Side-chain recognition between a minibinder and a YwqK family antitoxin

The target is a YwqK family antitoxin from a toxin-antitoxin system of Cytophagales.

Target sequence: MRLKKHLLFSLGLFLSISVTAQAQAVKKDYYPDGKVKRTFDVITKNGKGAGLVTLFAKNGKINQMQVVNDQGIANGPFSAFYTQGANKLQMFGSFKNSKVDGRIVTFHQDTGNIEVVGFYRNGKKAGKWMLYDKNGKFVKSKIYN

Starting minibinder, 63 residues: MSENKKLFIKVLYEIKKIAQKSDDKELKEILKDFLEKYKFEIMMLAGGSSDKELEKIYKEVVK

Co-folded model of the target and the binder:
């Protein structure tokens, strides 16, 4: 739930920047102190999945990378990272129209092993959710409707 | 090719390796289905690269 809220906040910022259609060049956005906050890398000139948005934490570490369409709407795969320590992978999943949707996988920070495997539909937990401990051992599952 | 695109492709490759090494059949299928669902986006991220190693990595991810 915390990861979902954090991701949704980030998406709101990118919608306002991506509205300028002819700005296909790489864009950078900054925190007030001048550190990079966000970058955009074009992957097509005129198609869906038009770019890769990279979000940075205030400490300079990568926070998230999201595939966006040419309107700046998150639609496709994303990854999120623990911004403390070694900047390890925290989560991957997908967006549909700027909402977390579909498969989601999270990772334990200390071991890097899978922590949770789940599914979102329309912003809500759905289907089977599986929990693994820090050693990669299956713990339990729960089904959401 | 930007460093961020390379990093994203490498993350997806690590996911593929997890799927290949896992003994959990359900987890393997889930991870493989995820990568297959987004093979077009993965291809676009790798597109325009002259880096043969990155192209090889992307092909393994979508295979």
């Amino acid at each position: 739930m915390r990861l979902k809220k954090h991701l949704l906040f980030s998406l709101g910022l990118f919608l306002s920047i991506s509205v300028t259609a002819q700005a296909q060049a790489v864009k950078k956005d900054y925190y007030p102190d001048g550190k990079v906050k966000r970058t955009f890398d074009v992957i097509t000139k005129n198609g869906k999945g038009a770019g890769l948005v990279t979000l940075f934490a205030k400490n300079g570490k990568i926070n998230q990378m999201q595939v966006v369409n040419d309107q700046g709407i998150a639609n496709g795969p994303f990854s999120a990272f623990y911004t403390q320590g070694a900047n390890k992978l925290q989560m991957f999943g997908s967006f549909k129209n700027s909402k977390v949707d579909g498969r989601i996988v999270t990772f334990h920070q200390d071991t890097g092993n899978i922590e949770v495997v789940g599914f979102y539909r329309n912003g809500k937990k759905a289907g089977k959710w599986m929990l693994y401990d820090k050693n990669g051992k299956f713990v339990k599952s729960k089904i959401y409707n | 090719m930007s460093e961020n695109k390379k990093l994203f492709i490498k993350v997806l490759y690590e996911i593929k390796k997890i799927a290949q090494k896992s003994d959990d059949k359900e987890l393997k299928e889930i991870l493989k289905d995820f990568l297959e669902k987004y093979k077009f986006e993965i291809m676009m991220l790798a597109g325009g690269s002259s880096d043969k190693e990155l192209e090889k990595i992307y092909k393994e991810v979508v295979k």

Every structure and every change in binding described here is predicted, not measured.

The first step introduces L7->I and I15->L into the binder's first helix. Against the target, this form is predicted to perform on a par with the parent, meaning the best design so far, and it is not carried forward. Position 7 keeps its contact with target M65 and adds I62, while position 15 keeps target F92 and adds F107. Leucine and isoleucine share their size and nonpolar character, and exchanging them here seems to rearrange the packing without net benefit.

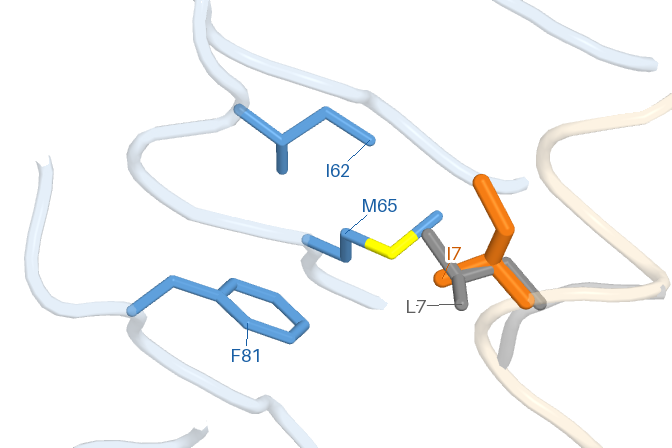
Binder L7->I near target I62, M65 and F81, with the old side chain gray, the new one orange and the target's residues blue. Here and below, any dashes link polar atoms that lie close in one sampled model; only those that persist from model to model count as bonds in the text.

Once I18->K is in the sequence, affinity is expected to be about the same, so the parent stays. The isoleucine, late in the first helix, lies against target F107 and I114. Lysine keeps the F107 contact and trades I114 for a hydrogen bond to the backbone of target G112. Its hydrocarbon stem and polar tip may together make up for the lost packing.

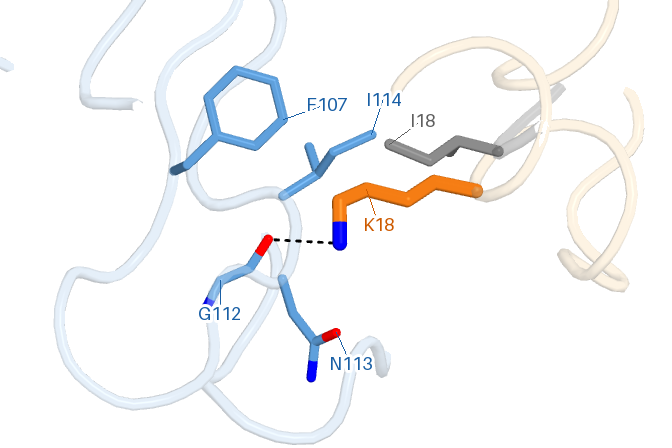
Binder I18->K with target F107, G112 and I114.

Under K5->E and L7->Y, the predicted affinity falls steeply, and both mutations are dropped. In the parent, binder K5 rests on target D41 and I43 and hydrogen-bonds to the backbone of V42, while binder L7 touches target M65. The mutant cannot be placed reliably on the target. Glutamate beside the acidic D41 could be repelled, but its effect cannot be separated from that of the bulkier tyrosine.

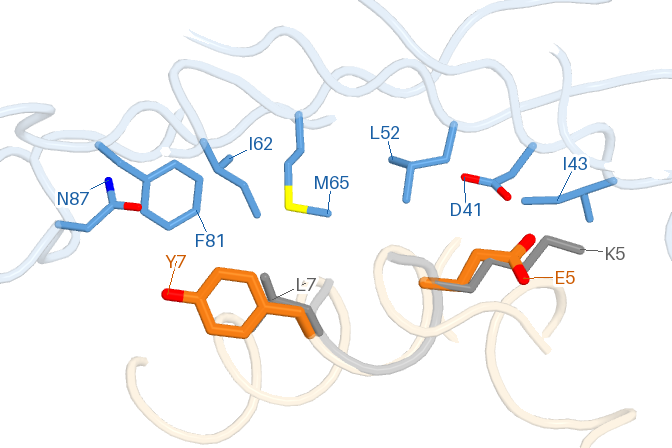
Binder K5->E and L7->Y with target D41, I43, I62 and M65.

The next mutation is F8->I. Computed affinity for the target worsens greatly, and the phenylalanine stays. Its ring reaches from the first helix into a hydrophobic patch on the target's strands, formed by L52, M65, V67, P77 and F78. With isoleucine, no dependable bound structure emerges. Since nothing else changes, the position appears to need more than nonpolar character, probably the reach and flat face of the ring.

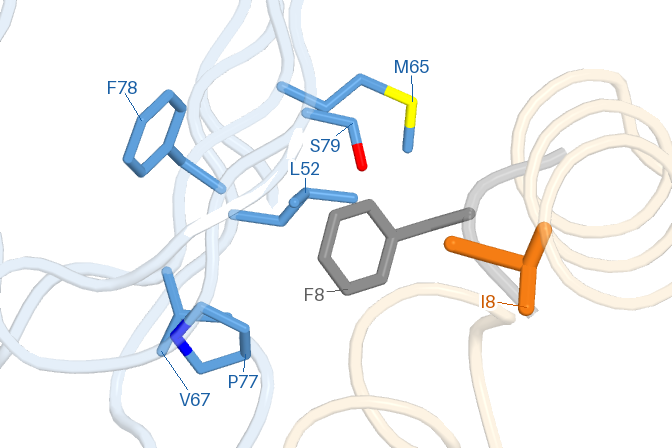
Binder F8->I among target L52, M65, V67, P77 and F78.

Relative to the parent, L45->A weakens the modelled association and is set aside. This leucine in the second helix touches target I43 and L52, whereas alanine reaches only I43. Binder K5 also loses target I43, and binder F8 loses target F78. The longer side chain may both cover the edge of the hydrophobic patch and help to seat the first helix.

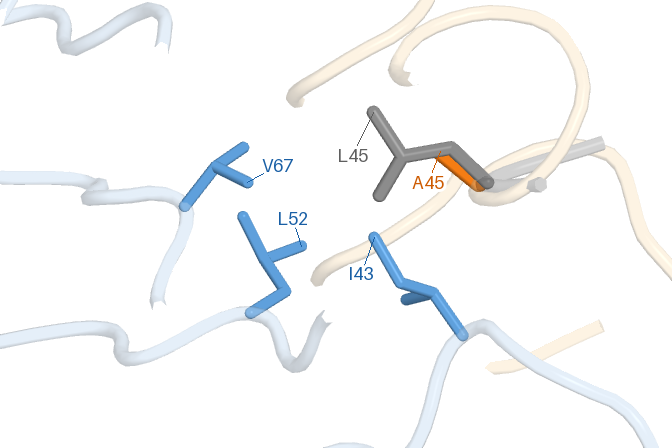
Binder L45->A with target I43, L52 and V67.

Together, L27->F and F34->R are predicted to make a far poorer binder than the parent, and neither is kept. Both original side chains project from the second helix, L27 toward target I114 and F34 toward target F92, G93 and R103. The mutant's position on the target is uncertain. Arginine would bring a positive charge near target R103, and the new ring might crowd I114, so either could be responsible.

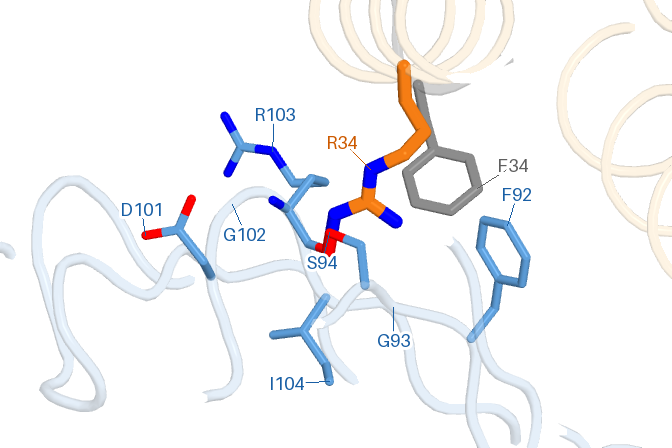
Binder F34->R with target F92, G93 and R103.

The form bearing N4->L and V11->Y performs worse than the parent in the prediction and is discarded. Binder N4 hydrogen-bonds to target T39 and touches T54. Leucine keeps T54 and adds M65, but its side chain cannot form that bond. Binder Y11 meets target F81 and L89 just as valine does, while binder L7 loses target M65. New packing elsewhere apparently fails to offset the lost bond, the added bulk, or both.

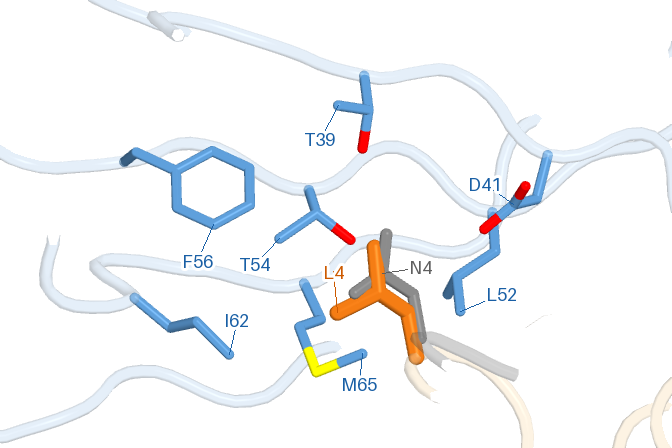
Binder N4->L with target T39, T54 and M65.

With L31->K and L45->R in the sequence, affinity is expected to be much lower, and the parent is retained. Binder L31 ordinarily lies on target F92, and binder L45 on target I43 and L52. There is no trustworthy model of the new contacts. Both mutations put charges against nonpolar surfaces, where the cost of shedding water would plausibly go unrepaid.

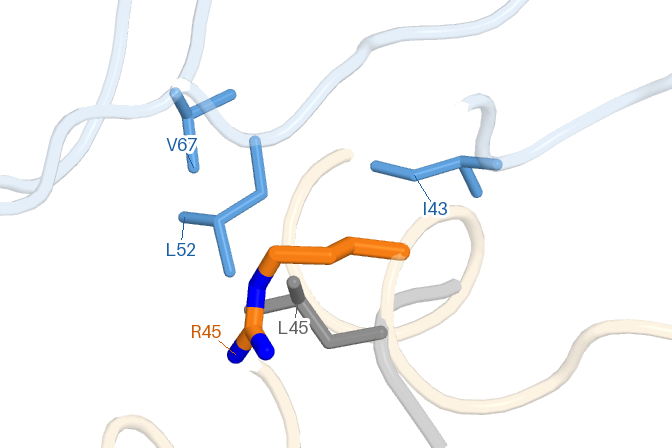
Binder L45->R with target I43, L52 and V67.

Under F8->Y and E41->P, computed affinity moves sharply downward, and the pair is rejected. Binder Y8 holds on to target L52 and M65 but loses V67, P77 and F78. Binder P41 touches target V67 as well as P77, the glutamate's former partner. A hydroxyl may fit poorly in the hydrophobic patch, and proline, lacking a backbone amide hydrogen, may disturb the second helix. This step does not distinguish the two effects.

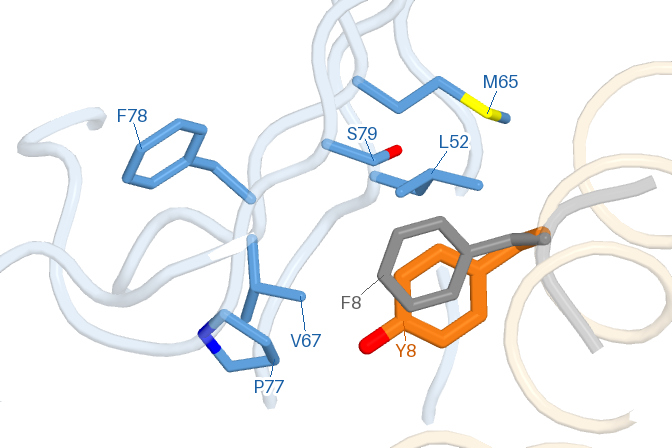
Binder F8->Y with target L52, M65, V67, P77 and F78.

The following step makes F34->I alone. Predicted affinity improves, and this design becomes the parent. Isoleucine stays against target F92 and R103 and gives up G93. Nearby, binder L31 gains target I114 and binder Y38 gains target F92, although binder K5 and F8 lose target I43 and V67, respectively. A more compact hydrophobic side chain may let the second helix settle more comfortably on the strands.

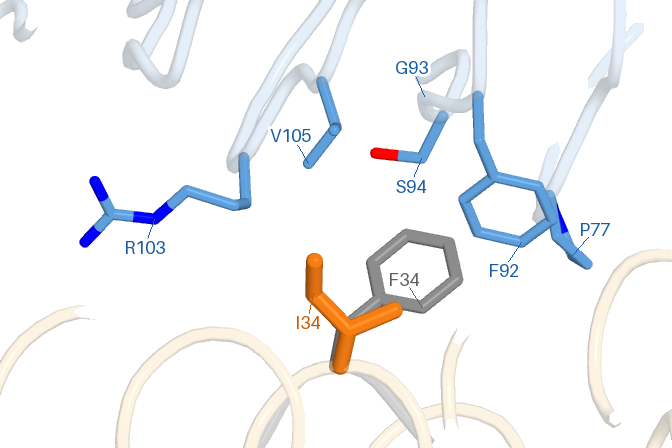
Binder F34->I with target F92, G93 and R103.

Relative to this new parent, D24->L with M44->L greatly weakens the predicted association, and neither is adopted. Binder D24, in the loop between the helices, hydrogen-bonds to target Y132, and leucine replaces that bond with packing against I114 and Y132. Binder L44 keeps target I43 and adds K45, G49 and A50. The binder as a whole shifts, and its K5 loses the bond to the backbone of target V42. The aspartate may help to hold the binder in register, though either mutation could cause the shift.

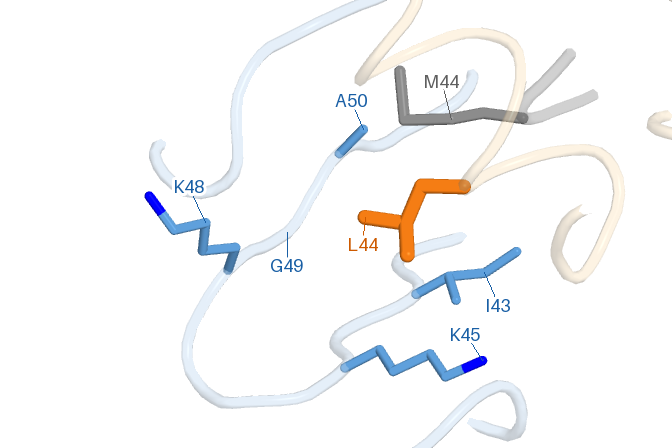
Binder M44->L with target I43, K45, G49 and A50.

The mutations S2->T and I30->H make a poorer binder in the prediction, so the parent stands. Binder T2 preserves the serine's hydrogen bond to target D41. On the second helix, H30 keeps the isoleucine's contacts with target R103 and V117, adds M130, and hydrogen-bonds to R103, which also gains a salt bridge with binder D33. These contacts do not explain the decline, although partly burying a polar histidine could carry a cost.

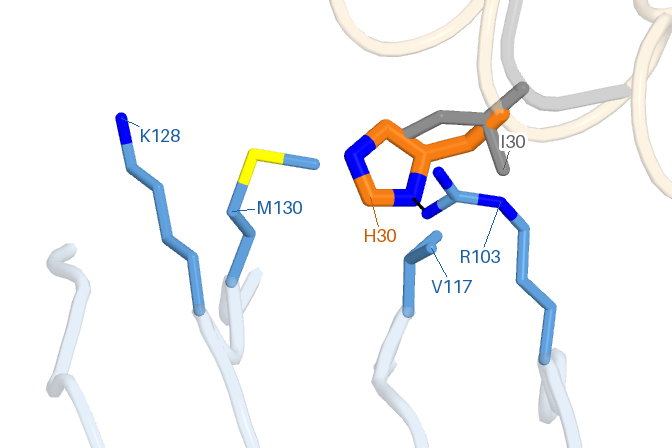
Binder I30->H with target R103, V117 and M130.

Against the target, the form with S2->K and N4->Y is predicted to do worse than the parent and is left behind. Binder K2 finds no lasting partner in place of the serine's bond to target D41. Binder Y4 lies on target T54, F56 and I62 but lacks the asparagine's bond to T39. Binder K5 also loses its bond to target V42, suggesting that aromatic packing is a poor exchange for the polar contacts at this end.

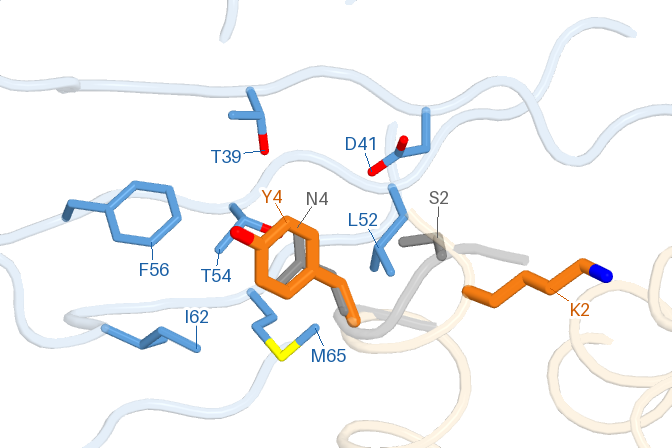
Binder S2->K and N4->Y with target T39, D41, T54, F56 and I62.

Once F8->Y and M44->W are present, the expected affinity is lower, and both are dropped. This time binder Y8 touches target L52, M65, V67 and P77, but loses the phenylalanine's contacts with F78 and F92. Binder W44 only grazes target I43 and T44, whereas methionine sits against I43. Both designs with Y8 lose target F78, which casts suspicion on the hydroxyl, although neither tests it alone.

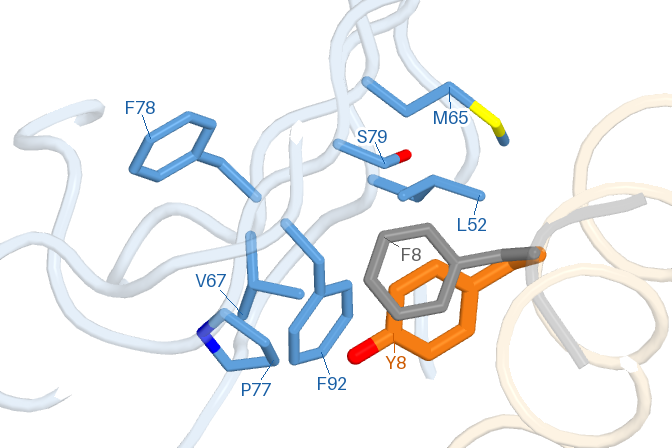
Binder F8->Y with target L52, M65, P77, F78 and F92.

Under Y38->N and E41->W, modelled affinity moves upward, and both pass into the new parent. On the second helix, N38 keeps target F92 but gives up the tyrosine's contacts with P77 and S94, including a hydrogen bond to the latter. Binder W41 spreads over target I43, A50, V67 and P77, where glutamate touches only P77. The broad indole seems suited to this nonpolar surface, and the smaller residue a turn away may make room for it, but the gain belongs to the pair.

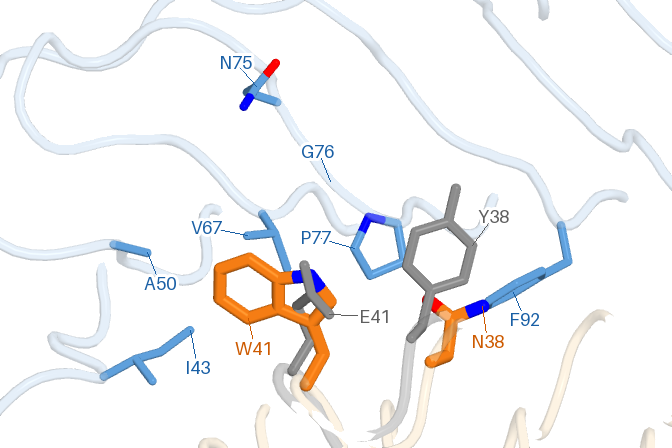
Binder Y38->N and E41->W with target I43, A50, V67, P77 and F92.

Next come I15->G and I34->L. Predicted affinity worsens, and the parent keeps both isoleucines. Binder I15 lies on target F92 and F107, while glycine makes no persistent contact. Binder L34 retains target F92 and R103 but loses V105. Glycine both removes packing surface and tends to destabilize a helix, making it a plausible cause, though the altered shape at position 34 may contribute.

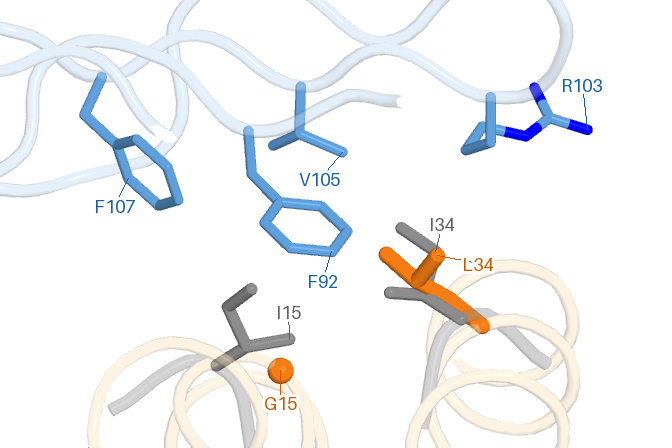
Binder I15->G and I34->L with target F92, R103, V105 and F107.

Relative to the parent, L7->I with V11->T leaves the computed association essentially unaltered and is not carried forward. Binder I7 meets target I62, M65 and F81, as leucine does. Binder T11 keeps target F81 and L89 but loses S79 and F92. Threonine has nearly the shape of valine, which may explain why its hydroxyl is tolerated in this pairing.

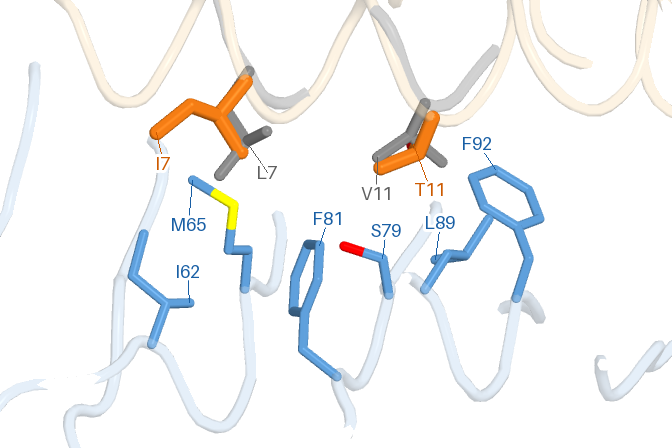
Binder L7->I and V11->T with target I62, M65, F81 and L89.

The mutations L7->K and K37->I are predicted to make a better binder than the parent, and this design takes its place. Binder K7 touches the same target residues as leucine, I62, M65 and F81, presumably through its hydrocarbon stem. Position 37, on the second helix, has no stable target contact before or after. Elsewhere, binder E26 gains packing against target K128, and binder L45 exchanges target I43 for L52. The contacts offer no clear explanation, and an effect within the binder itself is possible.

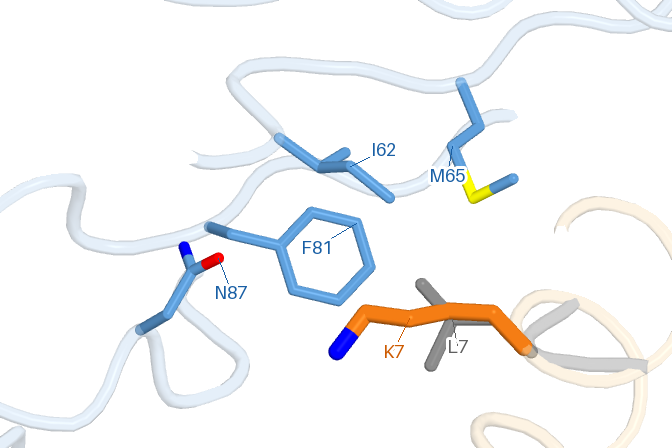
Binder L7->K with target I62, M65, F81 and N87.

The form with K7->Y and V11->Y is predicted to perform far worse than the parent and is rejected. Binder Y7 keeps the lysine's partners and adds a hydrogen bond to the backbone of target N87. Binder Y11 retains target F81 and L89 but loses S79 and F92. Two large rings a helical turn apart may crowd each other around target F81. Every design with tyrosine at either position fares worse, though always alongside another mutation.

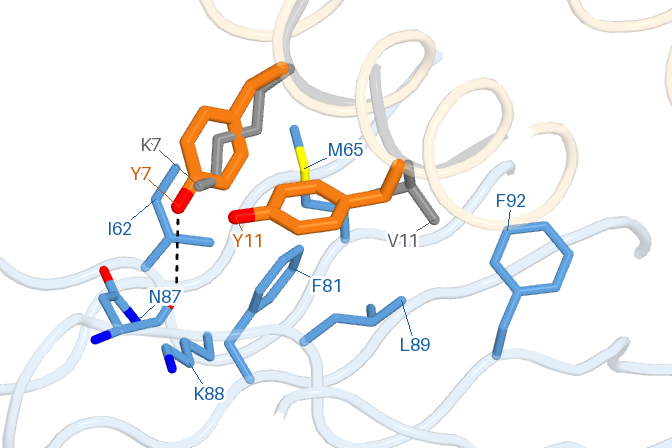
Binder K7->Y and V11->Y with target F81, N87, L89 and F92.

The best design overall thus carries L7->K, F34->I, K37->I, Y38->N and E41->W. It is predicted to bind far better than the starting design, and its interface is modelled with confidence.

Final sequence: MSENKKKFIKVLYEIKKIAQKSDDKELKEILKDILEINKFWIMMLAGGSSDKELEKIYKEVVK

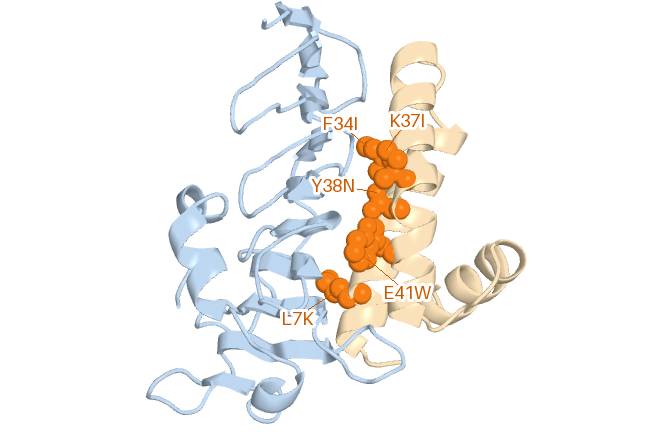
The whole final complex, with the target pale blue, the binder pale orange and the side chains that differ from the start as orange spheres.

The predictions favor a binder whose two helices lay well-fitted nonpolar side chains across the target's strands. Binder F8 is central, covering target L52, M65, P77, F78 and F92, and isoleucine cannot replace it. At binder position 34 the preference is reversed, with isoleucine favored over phenylalanine beside target F92 and R103. Binder position 45 does better with the reach of leucine than with alanine, and W41, paired with N38, suits the surface at target I43, V67 and P77. A small branched residue at binder position 11 and aliphatic residues at 15, 27 and 30 complete the packing.

Around this core, the favored designs keep hydrogen bonds from binder S2, N4 and K5 to target D41, T39 and the V42 backbone, respectively. They also keep the bond from binder D24 to target Y132 and the salt bridge from binder E26 to target K128. Lysine is acceptable at binder position 18, and is favored at 7 when accompanied by I37.

The clearest things to avoid are trading the ring at binder position 8 for isoleucine and trimming the side chain at 45. Paired mutations argue, less conclusively, against tyrosine at 7, 8 or 11, an acid at 5, histidine at 30, positive charges at 31, 34 or 45, glycine or proline within the helices, and giving up the hydrogen bonds at 2, 4 or 24.